The target is a beta-lactamase-inhibitor-like, PepSY-like domain-containing protein from Flavisolibacter.

Target sequence: MKKILLAAIVFASSFTAMADDPSQRVLDAFNKTFPNVKEVAWTENEQSFEVKFKQNEILAKVTYDKEGNILKTLRYYYEQNLPLLIFSKVKTKFADKKIFGVTEESSEGGTFYHIVLEDEKHWINITADSFGGIKVDKKFNKA

Starting nanobody, numbered sequentially: EVQLVESGGGLVQAGGSLRLSCVASGIELSFLVTAWYRQPPGNERDWVATIFLVLPRYADSVKGRFTVSRDNAKNTLYLQMNSLEPEDTATYYCWDFFSEIWGQGTLVTVSS

Predicted complex (target, then binder):
Amino acid sequence: MKKILLAAIVFASSFTAMADDPSQRVLDAFNKTFPNVKEVAWTENEQSFEVKFKQNEILAKVTYDKEGNILKTLRYYYEQNLPLLIFSKVKTKFADKKIFGVTEESSEGGTFYHIVLEDEKHWINITADSFGGIKVDKKFNKA
Amino acid sequence: EVQLVESGGGLVQAGGSLRLSCVASGIELSFLVTAWYRQPPGNERDWVATIFLVLPRYADSVKGRFTVSRDNAKNTLYLQMNSLEPEDTATYYCWDFFSEIWGQGTLVTVSS
Repeated sequence: MKKILLAAIVFASSFTAMADDPSQRVLDAFNKTFPNVKEVAWTENEQSFEVKFKQNEILAKVTYDKEGNILKTLRYYYEQNLPLLIFSKVKTKFADKKIFGVTEESSEGGTFYHIVLEDEKHWINITADSFGGIKVDKKFNKA
Repeated sequence: EVQLVESGGGLVQAGGSLRLSCVASGIELSFLVTAWYRQPPGNERDWVATIFLVLPRYADSVKGRFTVSRDNAKNTLYLQMNSLEPEDTATYYCWDFFSEIWGQGTLVTVSS
């Protein structure tokens, strides 16, 4: 069951509670790592907590386990925020295509860039790894 | 589980308007490249509109008549269709590029 937790500001109580509550451990981890972010919204799942926020105009979502460890991060942005190596490799391989949008996914398994490309006739999904390896996932007609 | 559910289709006279909705569950649309496609009777699916963050794209055949938008609080993608023409008759689908999930579709019929 999902709950939406809206955390505008965390007030420290006059008594420091132990961080035994999964939500408090996760909230503490978040506030330590991501000060001064905007548009914070929480979702609680059975075994995890998800927080979405905006940092430096980039939308992000972080998934925590109950211990406050990050399981996965997602960042959503346009081509100018791609690492230069990735941008260069994509533009070289797909010189006639535009980068429409990027979803950056990071976990223990590494960082992957899910990129939507377009040209006049197609939408194209590709995945790039952090070394610049590129896989074409799927192509759709624009008609 | 990720689901996309379209609604709002129906029969409308040429020149009329409809608003289609796509309600998502299991994913948050505000973070995704999402699109509307349509399948005219007896034809393949054609791209209609795409949106990512705040940036929309439209097929030439619908520019100026259709508007894609999102309501993040309701996790819903919209397609506002104005100045409808008989050639807009199709089953309309929403599509998520990241999860590669389609909805079930909603039928729009535009009569002369």

All structures and outcomes here come from computation, with no affinity ever measured.

What does F97L do to the nanobody? F97, in CDR3, rests against target V116 and W123, and its backbone hydrogen-bonds to target N125.

Result: The mutant is predicted to bind worse. Leucine loses target V116, which binder F98 picks up. The smaller side chain may fill this space less well in the starting design, which remains the current lead.

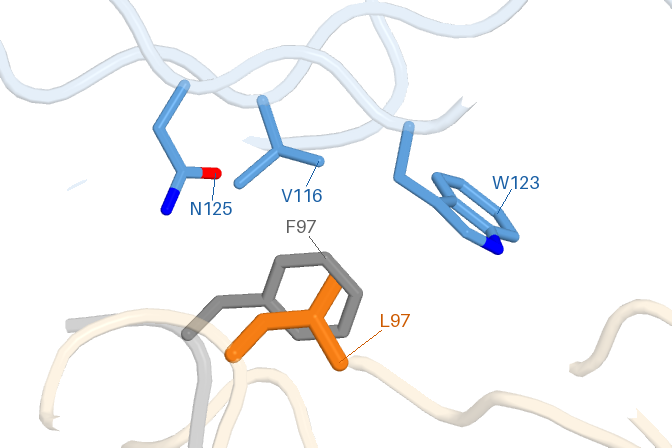
F97L beside target V116, W123 and N125, with the old side chain gray, the new one orange and the target blue. In every panel, a dashed line is a polar contact in that particular model; a bond that most other predictions lack is treated as absent in the text.

How does L55R fare? L55, in CDR2, lies against target Y78 and F100.

Result: This is expected to be a stronger binder and becomes the current lead. Arginine keeps those contacts, forms a salt bridge with target E79 and hydrogen-bonds to the backbone of target I99 and F100. Its long stem probably stands in for leucine while its charged tip reaches polar partners.

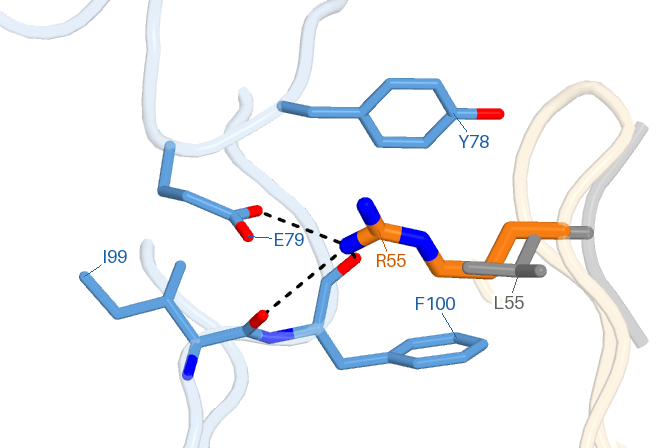
L55R with target Y78, E79, I99 and F100.

What about F31I+F97V+F98T? F31, in CDR1, touches target K52, L59 and Y76. In CDR3, F97 meets target V116 and W123, and F98 meets target H114.

Result: Predicted binding is about the same, so the current lead stays. I31 keeps only target Y76, V97 shifts to target F140, and T98 makes little contact. A new hydrogen bond from binder S30 to target K52 may offset some losses.

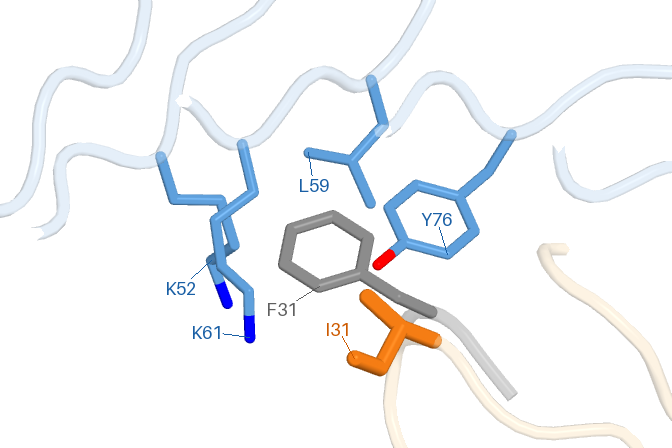
F31I with target K52, L59, K61 and Y76.

Does F98L+E100Q matter? In CDR3, F98 touches target H114, while E100 lies along target F140 and forms a salt bridge with target K138.

Result: Little change is predicted, and neither mutation is kept. L98 has no lasting contact, and Q100 retains only target F140. The salt bridge seems dispensable here, perhaps because water competes for its charges.

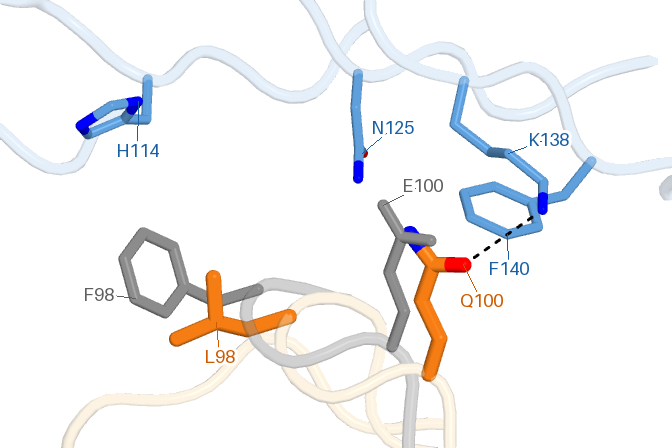
F98L+E100Q with target H114, N125, K138 and F140.

What happens with F52T+L53T in CDR2? F52 nestles among target Y76, Y78, F100 and G101, and L53 adjoins the same tyrosines.

Result: The pair is expected to be a much weaker binder. T52 loses its packing with target Y78 and G101, despite a hydrogen bond to Y78, and T53 only grazes the tyrosines. Small polar side chains probably cover this aromatic patch poorly.

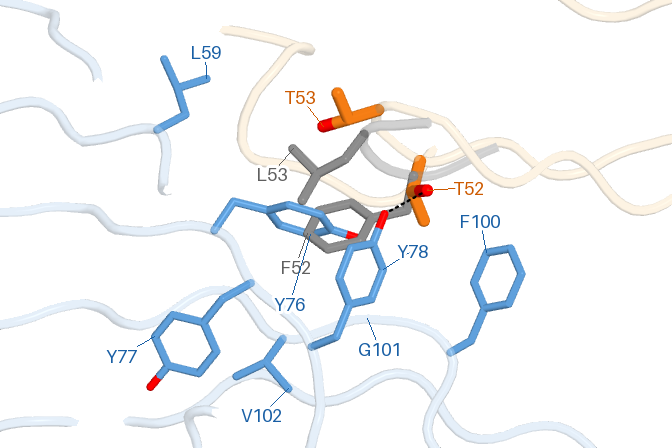
F52T+L53T with target Y76, Y78, F100 and G101.

And I51W+R55F+F98L? I51, in CDR2, only brushes target F100. R55 holds its polar network around target E79, and F98 touches target H114.

Result: Predicted binding falls sharply. F55 keeps only its packing with target Y78, W51 finds no stable partner, and L98 contributes little contact. Losing arginine's network is a plausible cause, though the bulky tryptophan could also disturb the loop.

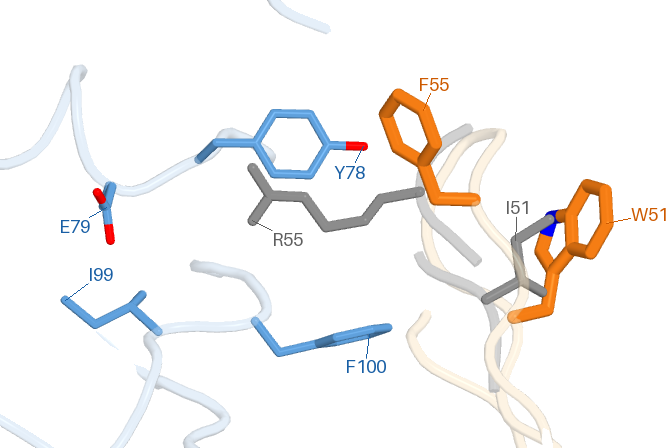
R55F and I51W with target Y78, E79, I99 and F100.

How does S30I+F97L compare? S30, in CDR1, just grazes target L59, while F97 sits against target V116 and W123.

Result: The mutant is predicted to bind better and is the new current lead. I30 settles against target L59, a natural hydrophobic pairing, and L97 reaches target V116, W123 and F140. Since F97L alone was unfavorable, I30 may supply the gain, but it is never tested alone and the background now includes R55.

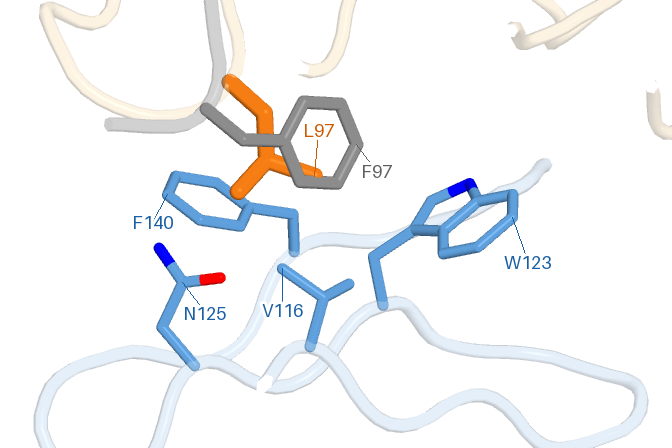
F97L with target V116, W123, N125 and F140.

Would F31Y+V54E change anything? F31 spans target K52, L59, K61 and Y76. V54, in CDR2, hydrogen-bonds to target Y78 through its backbone.

Result: The prediction is essentially level, leaving the current lead in place. Both new residues preserve the old contacts, probably because tyrosine retains the ring and a backbone bond needs no particular side chain.

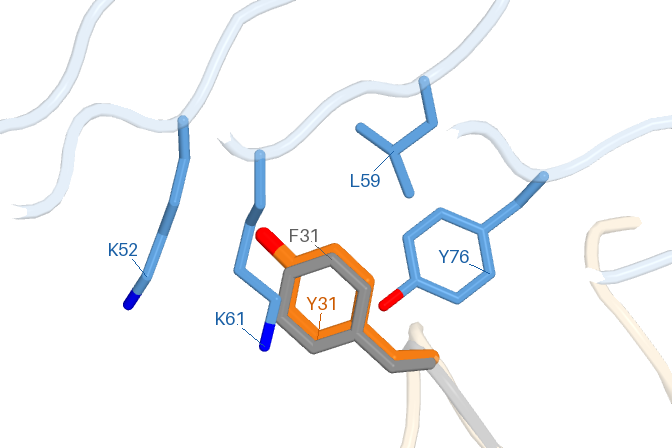
F31Y with target K52, L59, K61 and Y76.

What does F52W do? F52 now contacts target Y76, Y78, F100, G101 and V102.

Result: This mutant is expected to be a weaker binder. Tryptophan keeps those partners and adds a hydrogen bond to the backbone of target Y77, but binder R55 loses its backbone bond to target Y78. The larger ring may nudge the loop out of position.

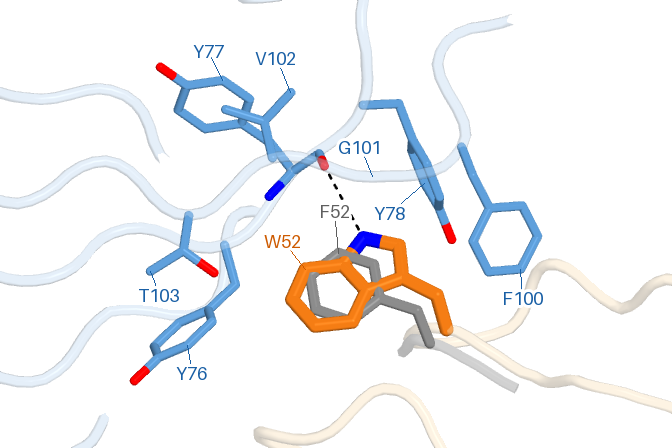
F52W with target Y76, Y77, Y78, F100 and V102.

Where does F31Y+L32E+P56T land? F31 covers target K52, L59, K61 and Y76. Its neighbor L32 has no persistent target contact, and P56, in CDR2, skims target F100.

Result: It is predicted to bind better, and all three mutations enter the current lead. The new residues contact much the same partners as the old, and some packing elsewhere is lost, so the contacts do not explain the gain.

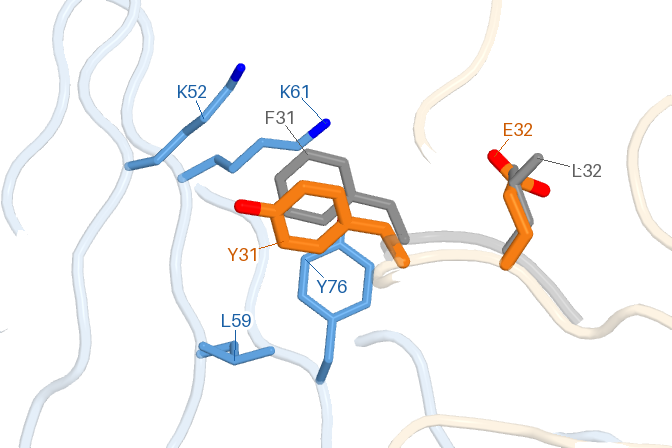
F31Y and L32E with target K52, L59, K61 and Y76.

How much does I51D matter? I51 has only a glancing contact with target F100.

Result: A far weaker binder is expected. Aspartate touches the target just as lightly, while binder L53 loses target Y77. Isoleucine here commonly faces the nanobody's core, so a charge may unsettle CDR2 from within.

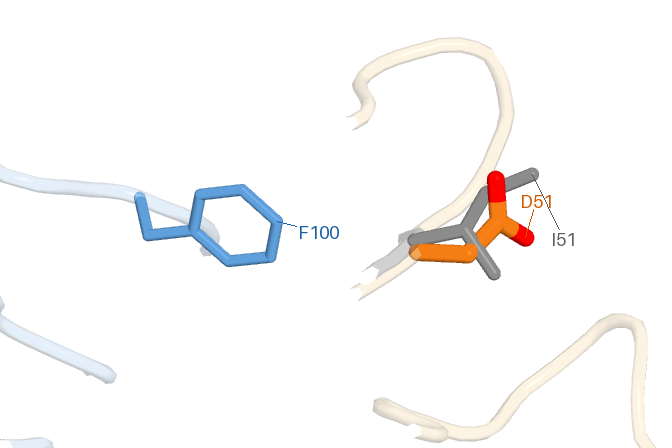
I51D with target F100.

What follows from Y31T+F52Y+L53G? Y31 lies across target K52, L59, K61 and Y76, F52 occupies the aromatic patch, and L53 meets target Y76, Y77 and Y78.

Result: The mutant is predicted to bind worse. T31 keeps only target Y76, and G53 makes almost no contact. Y52 gains hydrogen bonds to the backbone of target Y77 and V102 but loses target Y76. The lost packing may outweigh the new bonds.

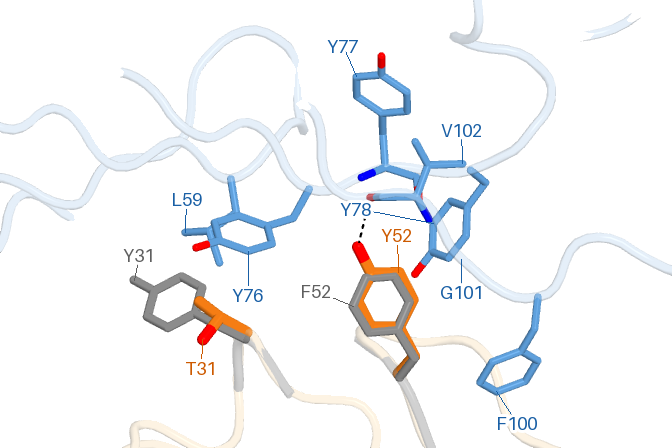
F52Y and Y31T with target L59, Y76, Y77, Y78 and V102.

What about F52L alone? F52 sits between target Y76, Y78, F100 and G101.

Result: Predicted binding is much worse. Leucine still reaches target F100 and G101 but no longer lies against either tyrosine, suggesting that hydrophobicity without a flat ring is insufficient.

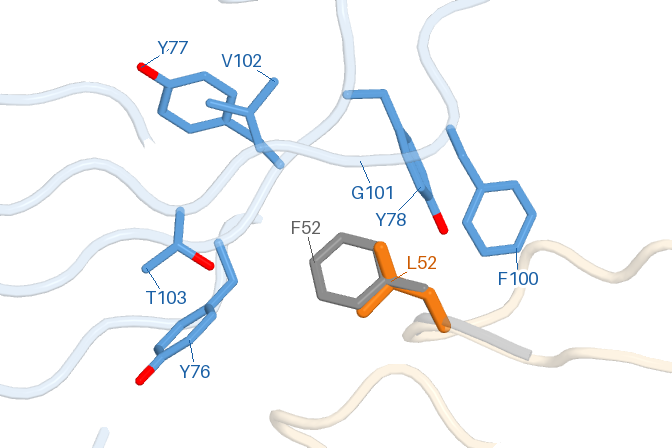
F52L with target Y76, Y78, F100 and G101.

How does Y31H+L97A fare? Y31 touches target K52, L59, K61 and Y76, and L97 touches target V116, N125 and F140.

Result: This is expected to be a much weaker binder. H31 loses target K61, and A97 is left with just a backbone hydrogen bond to target N125. Alanine may be too small for the site, though either mutation could be responsible.

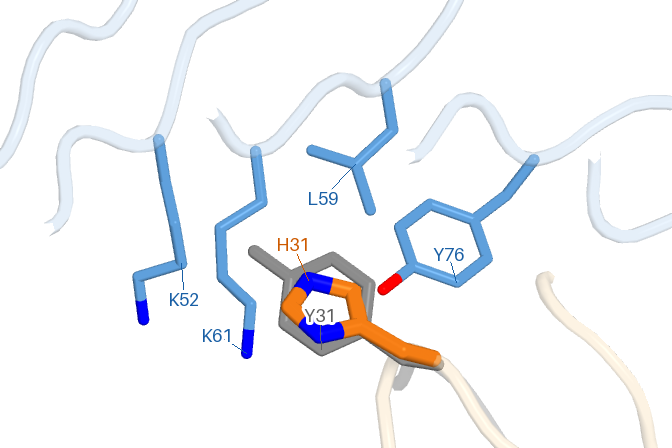
Y31H with target K52, L59, K61 and Y76.

And Y31F+F52W+E100Q? Y31 lies on the surface around target L59, F52 in the aromatic patch, and E100 against target K138 and F140.

Result: A large drop in binding is predicted. F31 and W52 keep their packing partners, but position 52 loses its backbone bond to target Y78, and Q100 cannot form the salt bridge. F52W, already unfavorable alone, probably contributes.

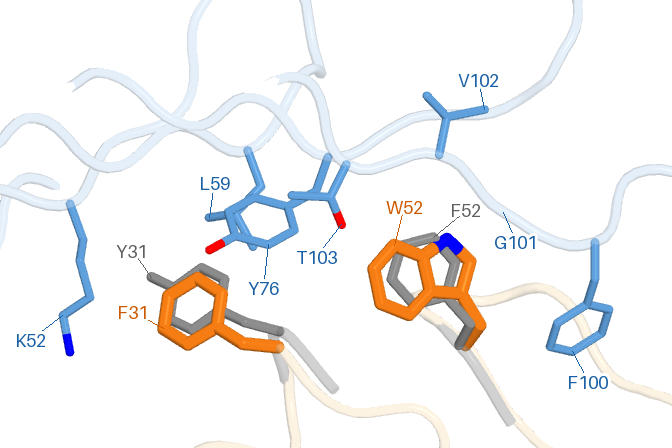
F52W and Y31F with target K52, L59, Y76, F100 and G101.

What does F52I do? F52 presses against target Y76, Y78, F100 and G101.

Result: The mutant is predicted to bind far worse. Like leucine, isoleucine keeps target F100 and G101 but loses its packing with the tyrosines, again pointing to the ring's shape.

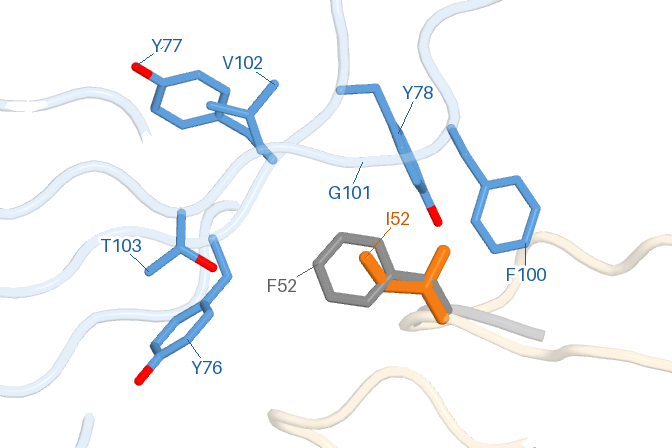
F52I with target Y76, Y78, F100 and G101.

The best design carries S30I+F31Y+L32E+L55R+P56T+F97L. It has a confidently modelled interface and is predicted to bind far better than the start.

Final sequence: EVQLVESGGGLVQAGGSLRLSCVASGIELIYEVTAWYRQPPGNERDWVATIFLVRTRYADSVKGRFTVSRDNAKNTLYLQMNSLEPEDTATYYCWDLFSEIWGQGTLVTVSS

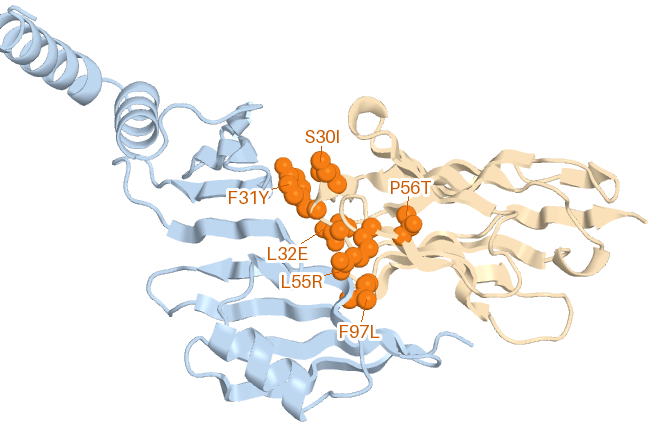
The final complex, with the target pale blue, the binder pale orange and side chains that differ from the start as orange spheres.

The predictions favor a binder whose CDR2 grips the aromatic patch of target Y76, Y78 and F100. They prefer phenylalanine at binder position 52, hydrophobic residues at 51 and 53, and arginine at 55 to reach target E79 and the nearby backbone. Binder R57, never varied, pairs with target E118.

Around this center, the best design places I30 and Y31 against target L59 and L97 against target V116 and F140, although their individual contributions are uncertain. Binder positions 54, 98 and 100 appear more tolerant. The predictions argue against any tested replacement of F52, aspartate at 51, and combinations that remove R55 or shrink position 97 to alanine.